User: The target is prolyl-tRNA synthetase from Bacteroidota.

Target sequence: MFLKIDHTIMNDKHQKVFSTLESLGISFQVIYHPPTPSVEDALLYWKDLDAVHCKNLFFRNHKGNKHYLVIFECMQQLNIHDLEQRLKQGKLSFSSPERMEKYLGLSPGSVSPFGLINDKEKHVYVFIDDKLKNAARLSFHPNENTASVSISTTDFIRFLNHMGNSYEFLTLYE

Starting minibinder: MKKLEERLEKLKKLFYNYYSYFLQIFEFFKNSNKKEQEELFKYFLEYFEKFLKEVKKVLEELKKQ

Backbone model:
Amino acid sequence: MFLKIDHTIMNDKHQKVFSTLESLGISFQVIYHPPTPSVEDALLYWKDLDAVHCKNLFFRNHKGNKHYLVIFECMQQLNIHDLEQRLKQGKLSFSSPERMEKYLGLSPGSVSPFGLINDKEKHVYVFIDDKLKNAARLSFHPNENTASVSISTTDFIRFLNHMGNSYEFLTLYE
Amino acid sequence: MKKLEERLEKLKKLFYNYYSYFLQIFEFFKNSNKKEQEELFKYFLEYFEKFLKEVKKVLEELKKQ
Repeated sequence: MFLKIDHTIMNDKHQKVFSTLESLGISFQVIYHPPTPSVEDALLYWKDLDAVHCKNLFFRNHKGNKHYLVIFECMQQLNIHDLEQRLKQGKLSFSSPERMEKYLGLSPGSVSPFGLINDKEKHVYVFIDDKLKNAARLSFHPNENTASVSISTTDFIRFLNHMGNSYEFLTLYE
Repeated sequence: MKKLEERLEKLKKLFYNYYSYFLQIFEFFKNSNKKEQEELFKYFLEYFEKFLKEVKKVLEELKKQ
């Protein structure tokens, strides 16, 4: 099967991520694939990418004035009330597509910690599953879901520190 | 036929992106009690309505071209 690159969809979002990683001296691997709506379908492509594959959820508080990026291993299933207790941010709501665009510059299905490149005000707080520390490499979309990027876990932390957003590692599930 | 491919790709991306988003809600749904499921279903309906508005916008743009 052939994936045709359309000139009008030349991916500025991918390029911005790659340029940022290069400027930080972060080595990365990239694979290209069609958009895949389920983790099961995505795993067919991800077998070519040696990393722990991450899922990224974007929540807001009830008031709508705080936003959170929650990062964990893609096969894990979370419970909303358990997550609320662990994050200690009160009641959580899924953020709308408009909020994803506003705060991370991302579309649904493309949520990624690399969206922090677009968060100039450092508004988004990042919660990261503590078990990801044990992975040698982590993978994420480069802000658009027709590619996947792996970087070392050490370099992921370097990236977060450079972005300047507040973040913490914690246990997100049992 | 560049324009046709661009139109189809735009529509395809819209469907895949929103479908991925809805699947995330459904994963929480499966791991939730009845009351939690009712709340999650309200979120699904709200965002499904937004998806339909987006589809309508894209269709109107495509009809103009």

Model: Every structure and binding outcome discussed here is a computational prediction, not a measurement.

User: What do the binder replacements Q24S, E27F and F28Y do together?

Model: This mutant is predicted to bind worse than the start, which remains the running best. In the original first helix, Q24 rests on target L57, E27 forms a salt bridge with target K55, and F28 sits among target L57, F59, L78, N79, I80 and F94. The mutant cannot be placed reliably on the target, so no single replacement can be blamed.

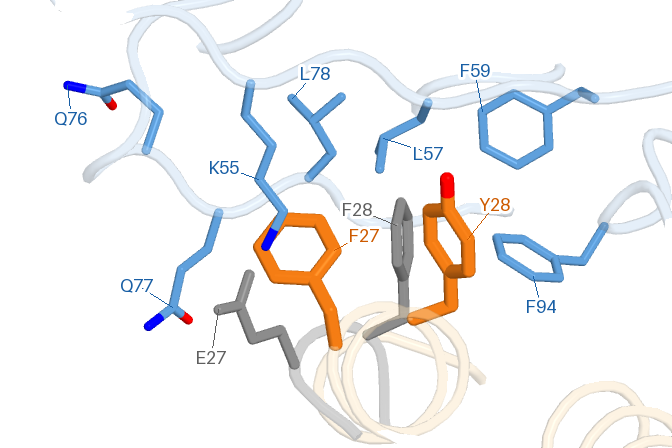
Binder F28Y and E27F near target K55, L57 and F94, with old side chains gray, new ones orange and target residues blue. Throughout, dashed lines are the polar contacts of just the one model drawn; the description keeps to bonds found in a majority of the models.

User: What about Y16K?

Model: Predicted binding is about the same, so the start stays. The first-helix tyrosine lies against target P35, which lysine only grazes. Binder K13 loses its salt bridge to target E144, while binder S20 gains contact with target P108, and such shifts may cancel out.

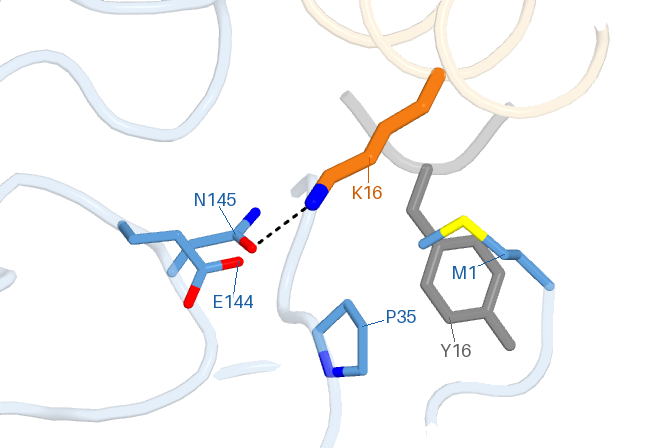
Binder Y16K with target P35, E144 and N145.

User: How does E6H fare?

Model: The modelled interface deteriorates, and the replacement is dropped. Binder E6, early in the first helix, has no consistent target contact, yet the histidine mutant lacks a dependable pose. The contacts do not explain this.

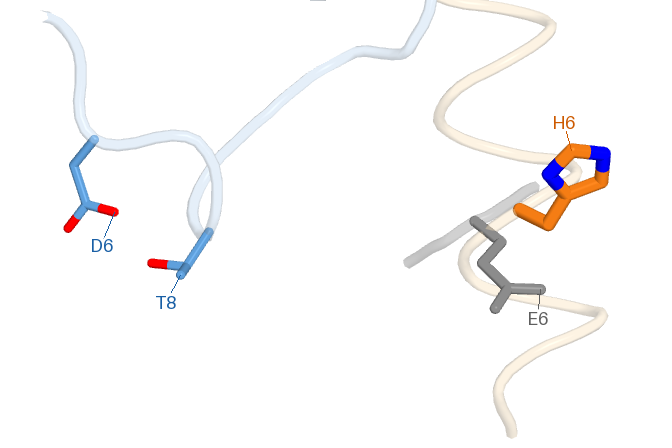
Binder E6H with target D6 and T8.

User: And N17D?

Model: It is predicted to bind better and becomes the running best. Both side chains reach from the first helix to target P108, but asparagine hydrogen-bonds to target N145 and aspartate to target S107. Binder K13 also bonds to that serine, giving up target E144. A carboxylate is a good acceptor for a hydroxyl, which may favor this arrangement.

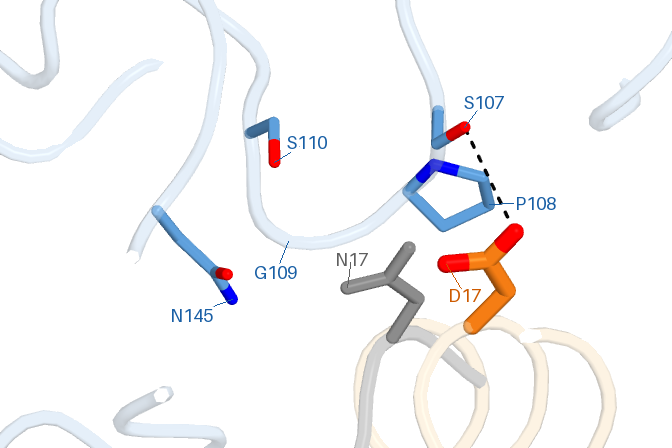
Binder N17D with target S107, P108 and N145.

User: What does F28Y do alone?

Model: The mutant is predicted to bind worse, so F28 stays. Phenylalanine occupies the largely hydrophobic patch around target L57, F59, L78, I80 and F94, whereas tyrosine yields no trustworthy placement. Its added hydroxyl may lack room or a hydrogen-bond partner there.

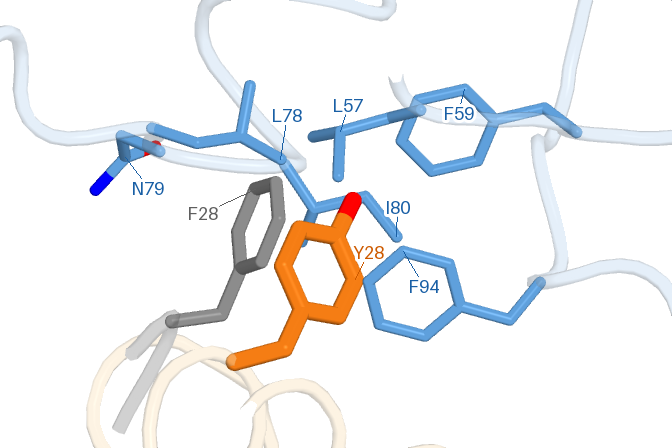
Binder F28Y with target L57, F59, I80 and F94.

User: What happens with E36D, Y43Q and Y47L in the second helix?

Model: The modelled interface improves, and all three are carried forward. Binder D36 stays against target I80, without glutamate's hydrogen bond to target N79. Binder Q43 still touches target S93, but hydrogen-bonds to the backbone of target F94 where tyrosine bonds to the serine. Binder L47 only brushes target S96 and P97, on which Y47 rests. An amide suits exposed backbone, though the gain cannot be assigned to one replacement.

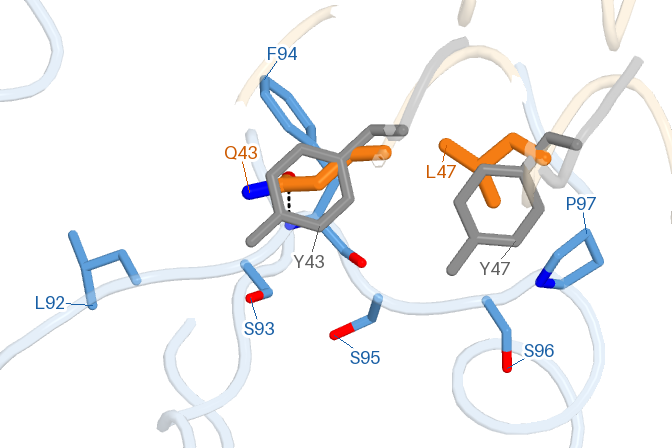
Binder Y43Q and Y47L along target L92 to P97.

User: How about Y21Q, L23F and E39F?

Model: This combination is predicted to bind far worse and is set aside. In the running best, Y21 lies against target F94, M100 and P108 and bonds to the backbone of target S95. Binder L23 meets target P37 and S38, and binder E39 meets target K91. The mutant has no reliable pose. Polar glutamine may suit the nonpolar surroundings of position 21 poorly, but either phenylalanine could also matter.

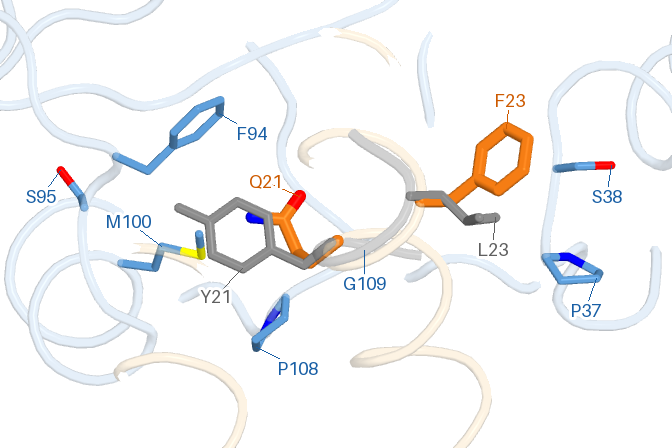
Binder Y21Q and L23F with target P37, F94, M100 and P108.

User: What is the effect of Y21P?

Model: The modelled interface deteriorates, leaving the running best unchanged. Proline keeps contact with target P108 but loses target F94, M100 and the bond to S95. It is short and lacks a backbone amide hydrogen, so it probably both underfills the site and disturbs the first helix.

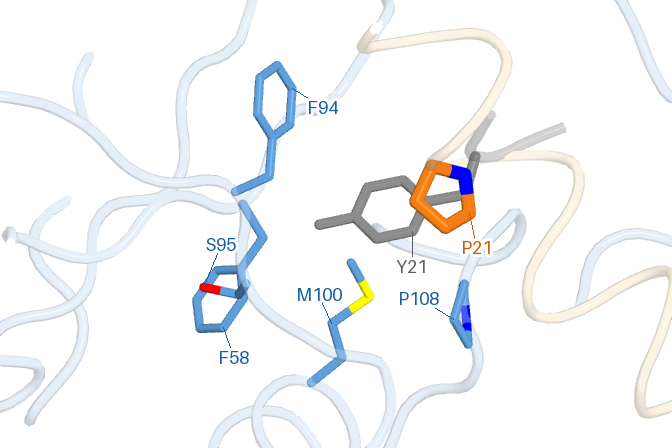
Binder Y21P with target F94, S95, M100 and P108.

User: And E27Y?

Model: It is predicted to bind far worse, so E27 stays. Tyrosine trades the salt bridge to target K55 for packing against target K55, F72, Q77 and L78, plus hydrogen bonds along that stretch. More contacts need not mean a better interface. Perhaps covering the lysine without a countercharge is costly.

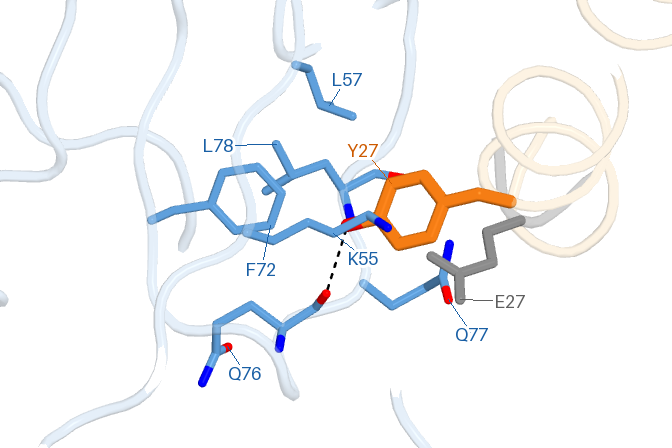
Binder E27Y with target K55, F72, Q77 and L78.

User: What does Y21L do?

Model: The modelled interface improves, making this the running best. Leucine gives up target M100 and the bond to target S95, but retains target F94 and P108 and adds P97. The tyrosine hydroxyl therefore looks dispensable. Taken with the proline result, this suggests a preference for a hydrophobic side chain that also favors a helix.

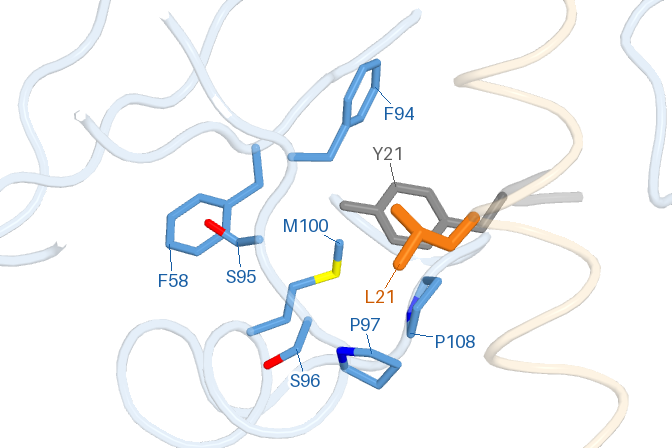
Binder Y21L with target F94, P97 and P108.

User: What comes of Y16V, Y18D and E27K?

Model: Together they are predicted to bind far worse, and none is kept. Binder position 16 loses its faint contact with target P37, and D18 hardly reaches target P97, where Y18 rests. Binder K27 puts a positive charge beside target K55 in place of a salt bridge. Repulsion is a plausible contributor, although it is not isolated here.

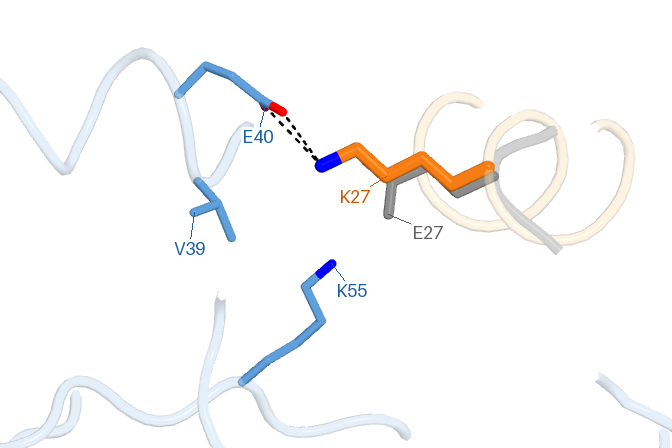
Binder E27K with target V39, E40 and K55.

User: And E27P, Q43L and L47K?

Model: The modelled interface deteriorates sharply, so the running best stands. The binder shifts, with P27 against target K55, L57 and F72 and the salt bridge gone. Binder L43 loses glutamine's bonds to the backbone of target L92 and F94, and binder K47 leaves target S96. A proline-distorted helix and a disengaged second helix could both contribute.

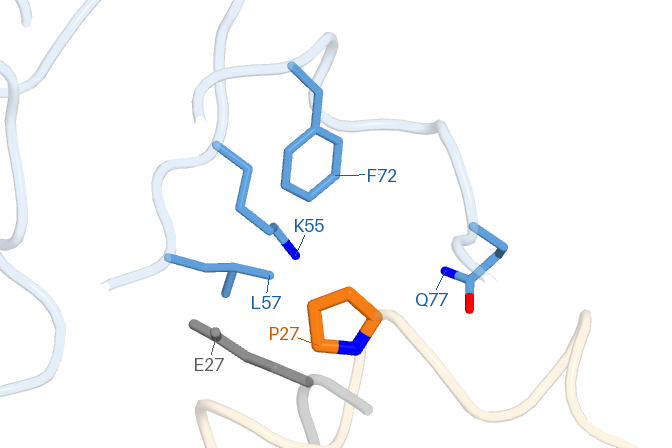
Binder E27P near target K55, L57 and F72, with the old binder laid onto the new pose.

User: How do L8I, S20M and L40V fare?

Model: This mutant is predicted to bind better and takes over as the running best. Binder position 8 has no steady target contact either way, and position 40 keeps touching target I80. Binder M20 spans target P37 and P108, whereas serine reaches only the latter. A flexible nonpolar chain suits those proline rings, but the three replacements share the result.

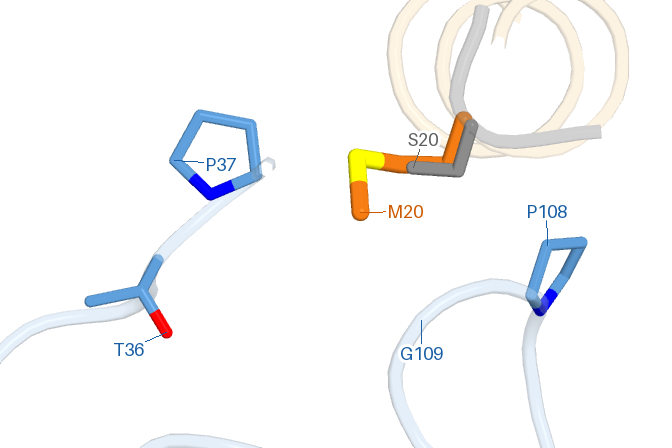
Binder S20M with target P37 and P108.

User: What about M20Q?

Model: The modelled interface is about as good as before, and M20 is retained. Glutamine keeps target P108 and loses target P37, which suggests that spanning both prolines is not essential.

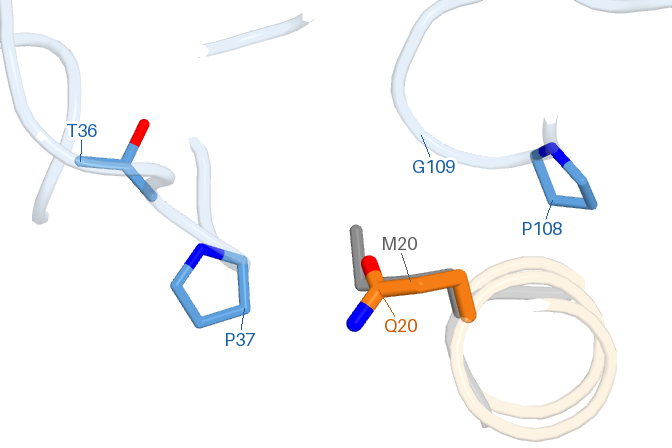
Binder M20Q with target P37 and P108.

User: What do S32W, Q43N and L47I do?

Model: The mutant is predicted to bind far worse and is discarded. Binder loop position 32 only skims target N79 with either side chain. The shorter N43 keeps the backbone bond to target F94 but loses that to L92, and binder position 47 moves from target S96 to F94. Binder Y18 also loses target E98, and binder E27 its salt bridge. Reduced reach at 43 is one possible cause among several.

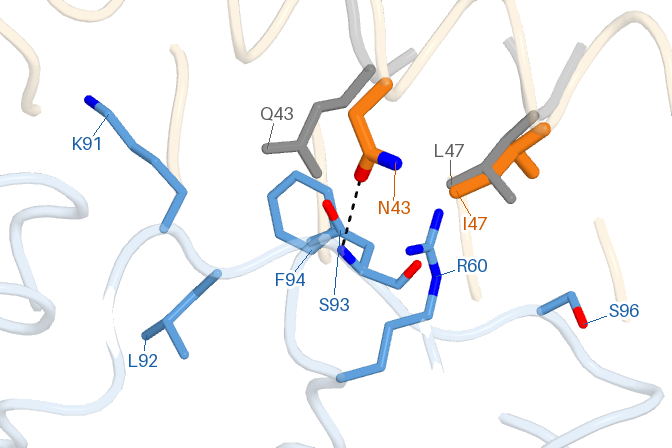
Binder Q43N and L47I with target L92, F94 and S96.

User: And Q43W alone?

Model: It is predicted to bind worse, so Q43 remains. Tryptophan spreads over target F59, I80, L92, S93 and F94 and keeps the backbone bond to L92, but loses the one to F94. Glutamine can both donate and accept hydrogen bonds, which may suit this strand better than extra bulk.

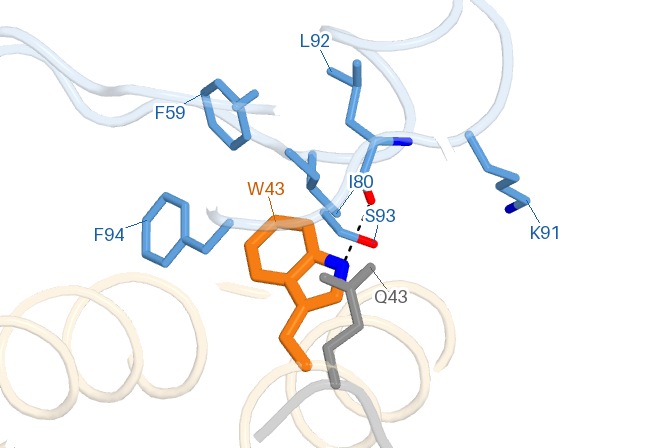
Binder Q43W with target F59, I80, L92 and F94.

User: What happens with L14V, N31T and S32A?

Model: Predicted binding is essentially unchanged, as is the running best. Binder V14 loses a marginal contact with target E98, and A32 skims target N79 as serine does. Binder T31 exchanges a hydrogen bond to target Q77 for bonds to target L78 and N79. The bridge from binder E27 to target K55 disappears, possibly offsetting those gains.

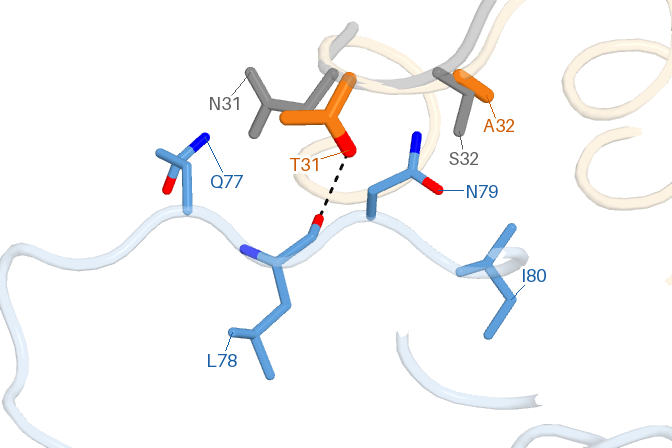
Binder N31T and S32A with target Q77, L78 and N79.

User: How about L23F, N31F and Q43L?

Model: The modelled interface deteriorates, and these are not adopted. In a shifted pose, binder F23 lies on target P37 and S38, where leucine makes little contact, but binder F31 loses target Q77. Binder L43 touches target I80 instead of bonding to target L92 and F94. Neither new side chain at 31 or 43 can hydrogen-bond, which may let the binder slide.

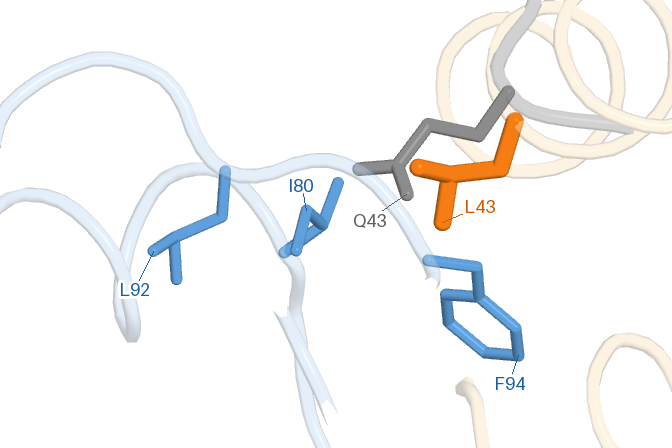
Binder Q43L near target I80, L92 and F94, with the old binder laid onto the new pose.

User: What do Y16K and N31G do together?

Model: The pair is predicted to bind better, and both are kept. Binder K16 drops tyrosine's faint contacts with target P35 and N145. Binder G31, at the end of the first helix, loses the hydrogen bond to target Q77, which the backbone of binder F28 now engages. Binder D17 regains its bond to target S107, while binder E27 loses its salt bridge. Glycine may let the target loop approach more closely. Y16K alone is neutral in the starting design, which hints at a role for G31, but the background differs.

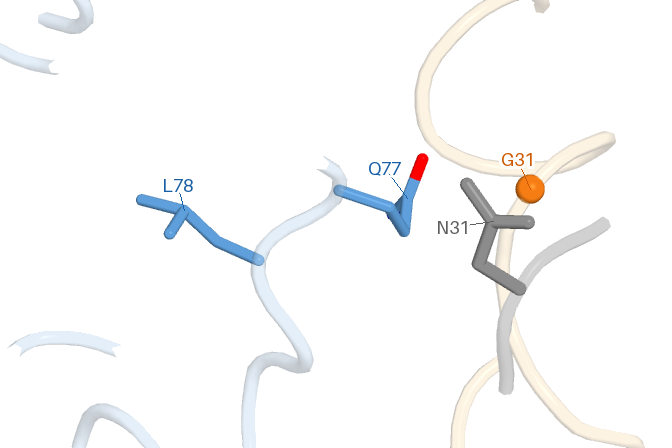
Binder N31G with target Q77 and L78.

User: Which design is best overall?

Model: This latest mutant, which has a confidently modelled interface and is predicted to bind far better than the start. It carries L8I, Y16K, N17D, S20M, Y21L, N31G, E36D, L40V, Y43Q and Y47L.

Final sequence: MKKLEERIEKLKKLFKDYYMLFLQIFEFFKGSNKKDQEEVFKQFLELFEKFLKEVKKVLEELKKQ

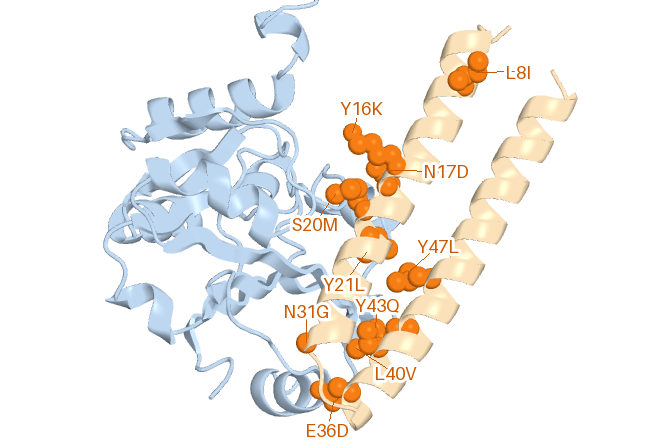
The whole final complex, with the target pale blue, the binder pale orange and side chains that differ from the start as orange spheres.

User: What does this target want from a binder?

Model: The predictions favor a hydrophobic face on the first helix, with phenylalanine at 28 against target L57, L78, I80 and F94, and leucine at 21 against target P97 and P108. Binder Y18 and I25 add packing, and position 20 accepts methionine or glutamine.

Around that face they favor well-placed polar groups: aspartate at 17 for target S107, and glutamine at 43 for the backbone of target L92 and F94. The smaller binder residues G31, D36, V40 and L47 also fit, though each is supported only in combination.

The predictions argue against tyrosine at binder position 27 or 28, proline at 21 and tryptophan at 43. Every mutant that replaces E27 or Q43 fares worse, often with other replacements alongside. Both are worth keeping, although the final design lacks the bridge to target K55, so that bridge alone cannot explain the preference for glutamate.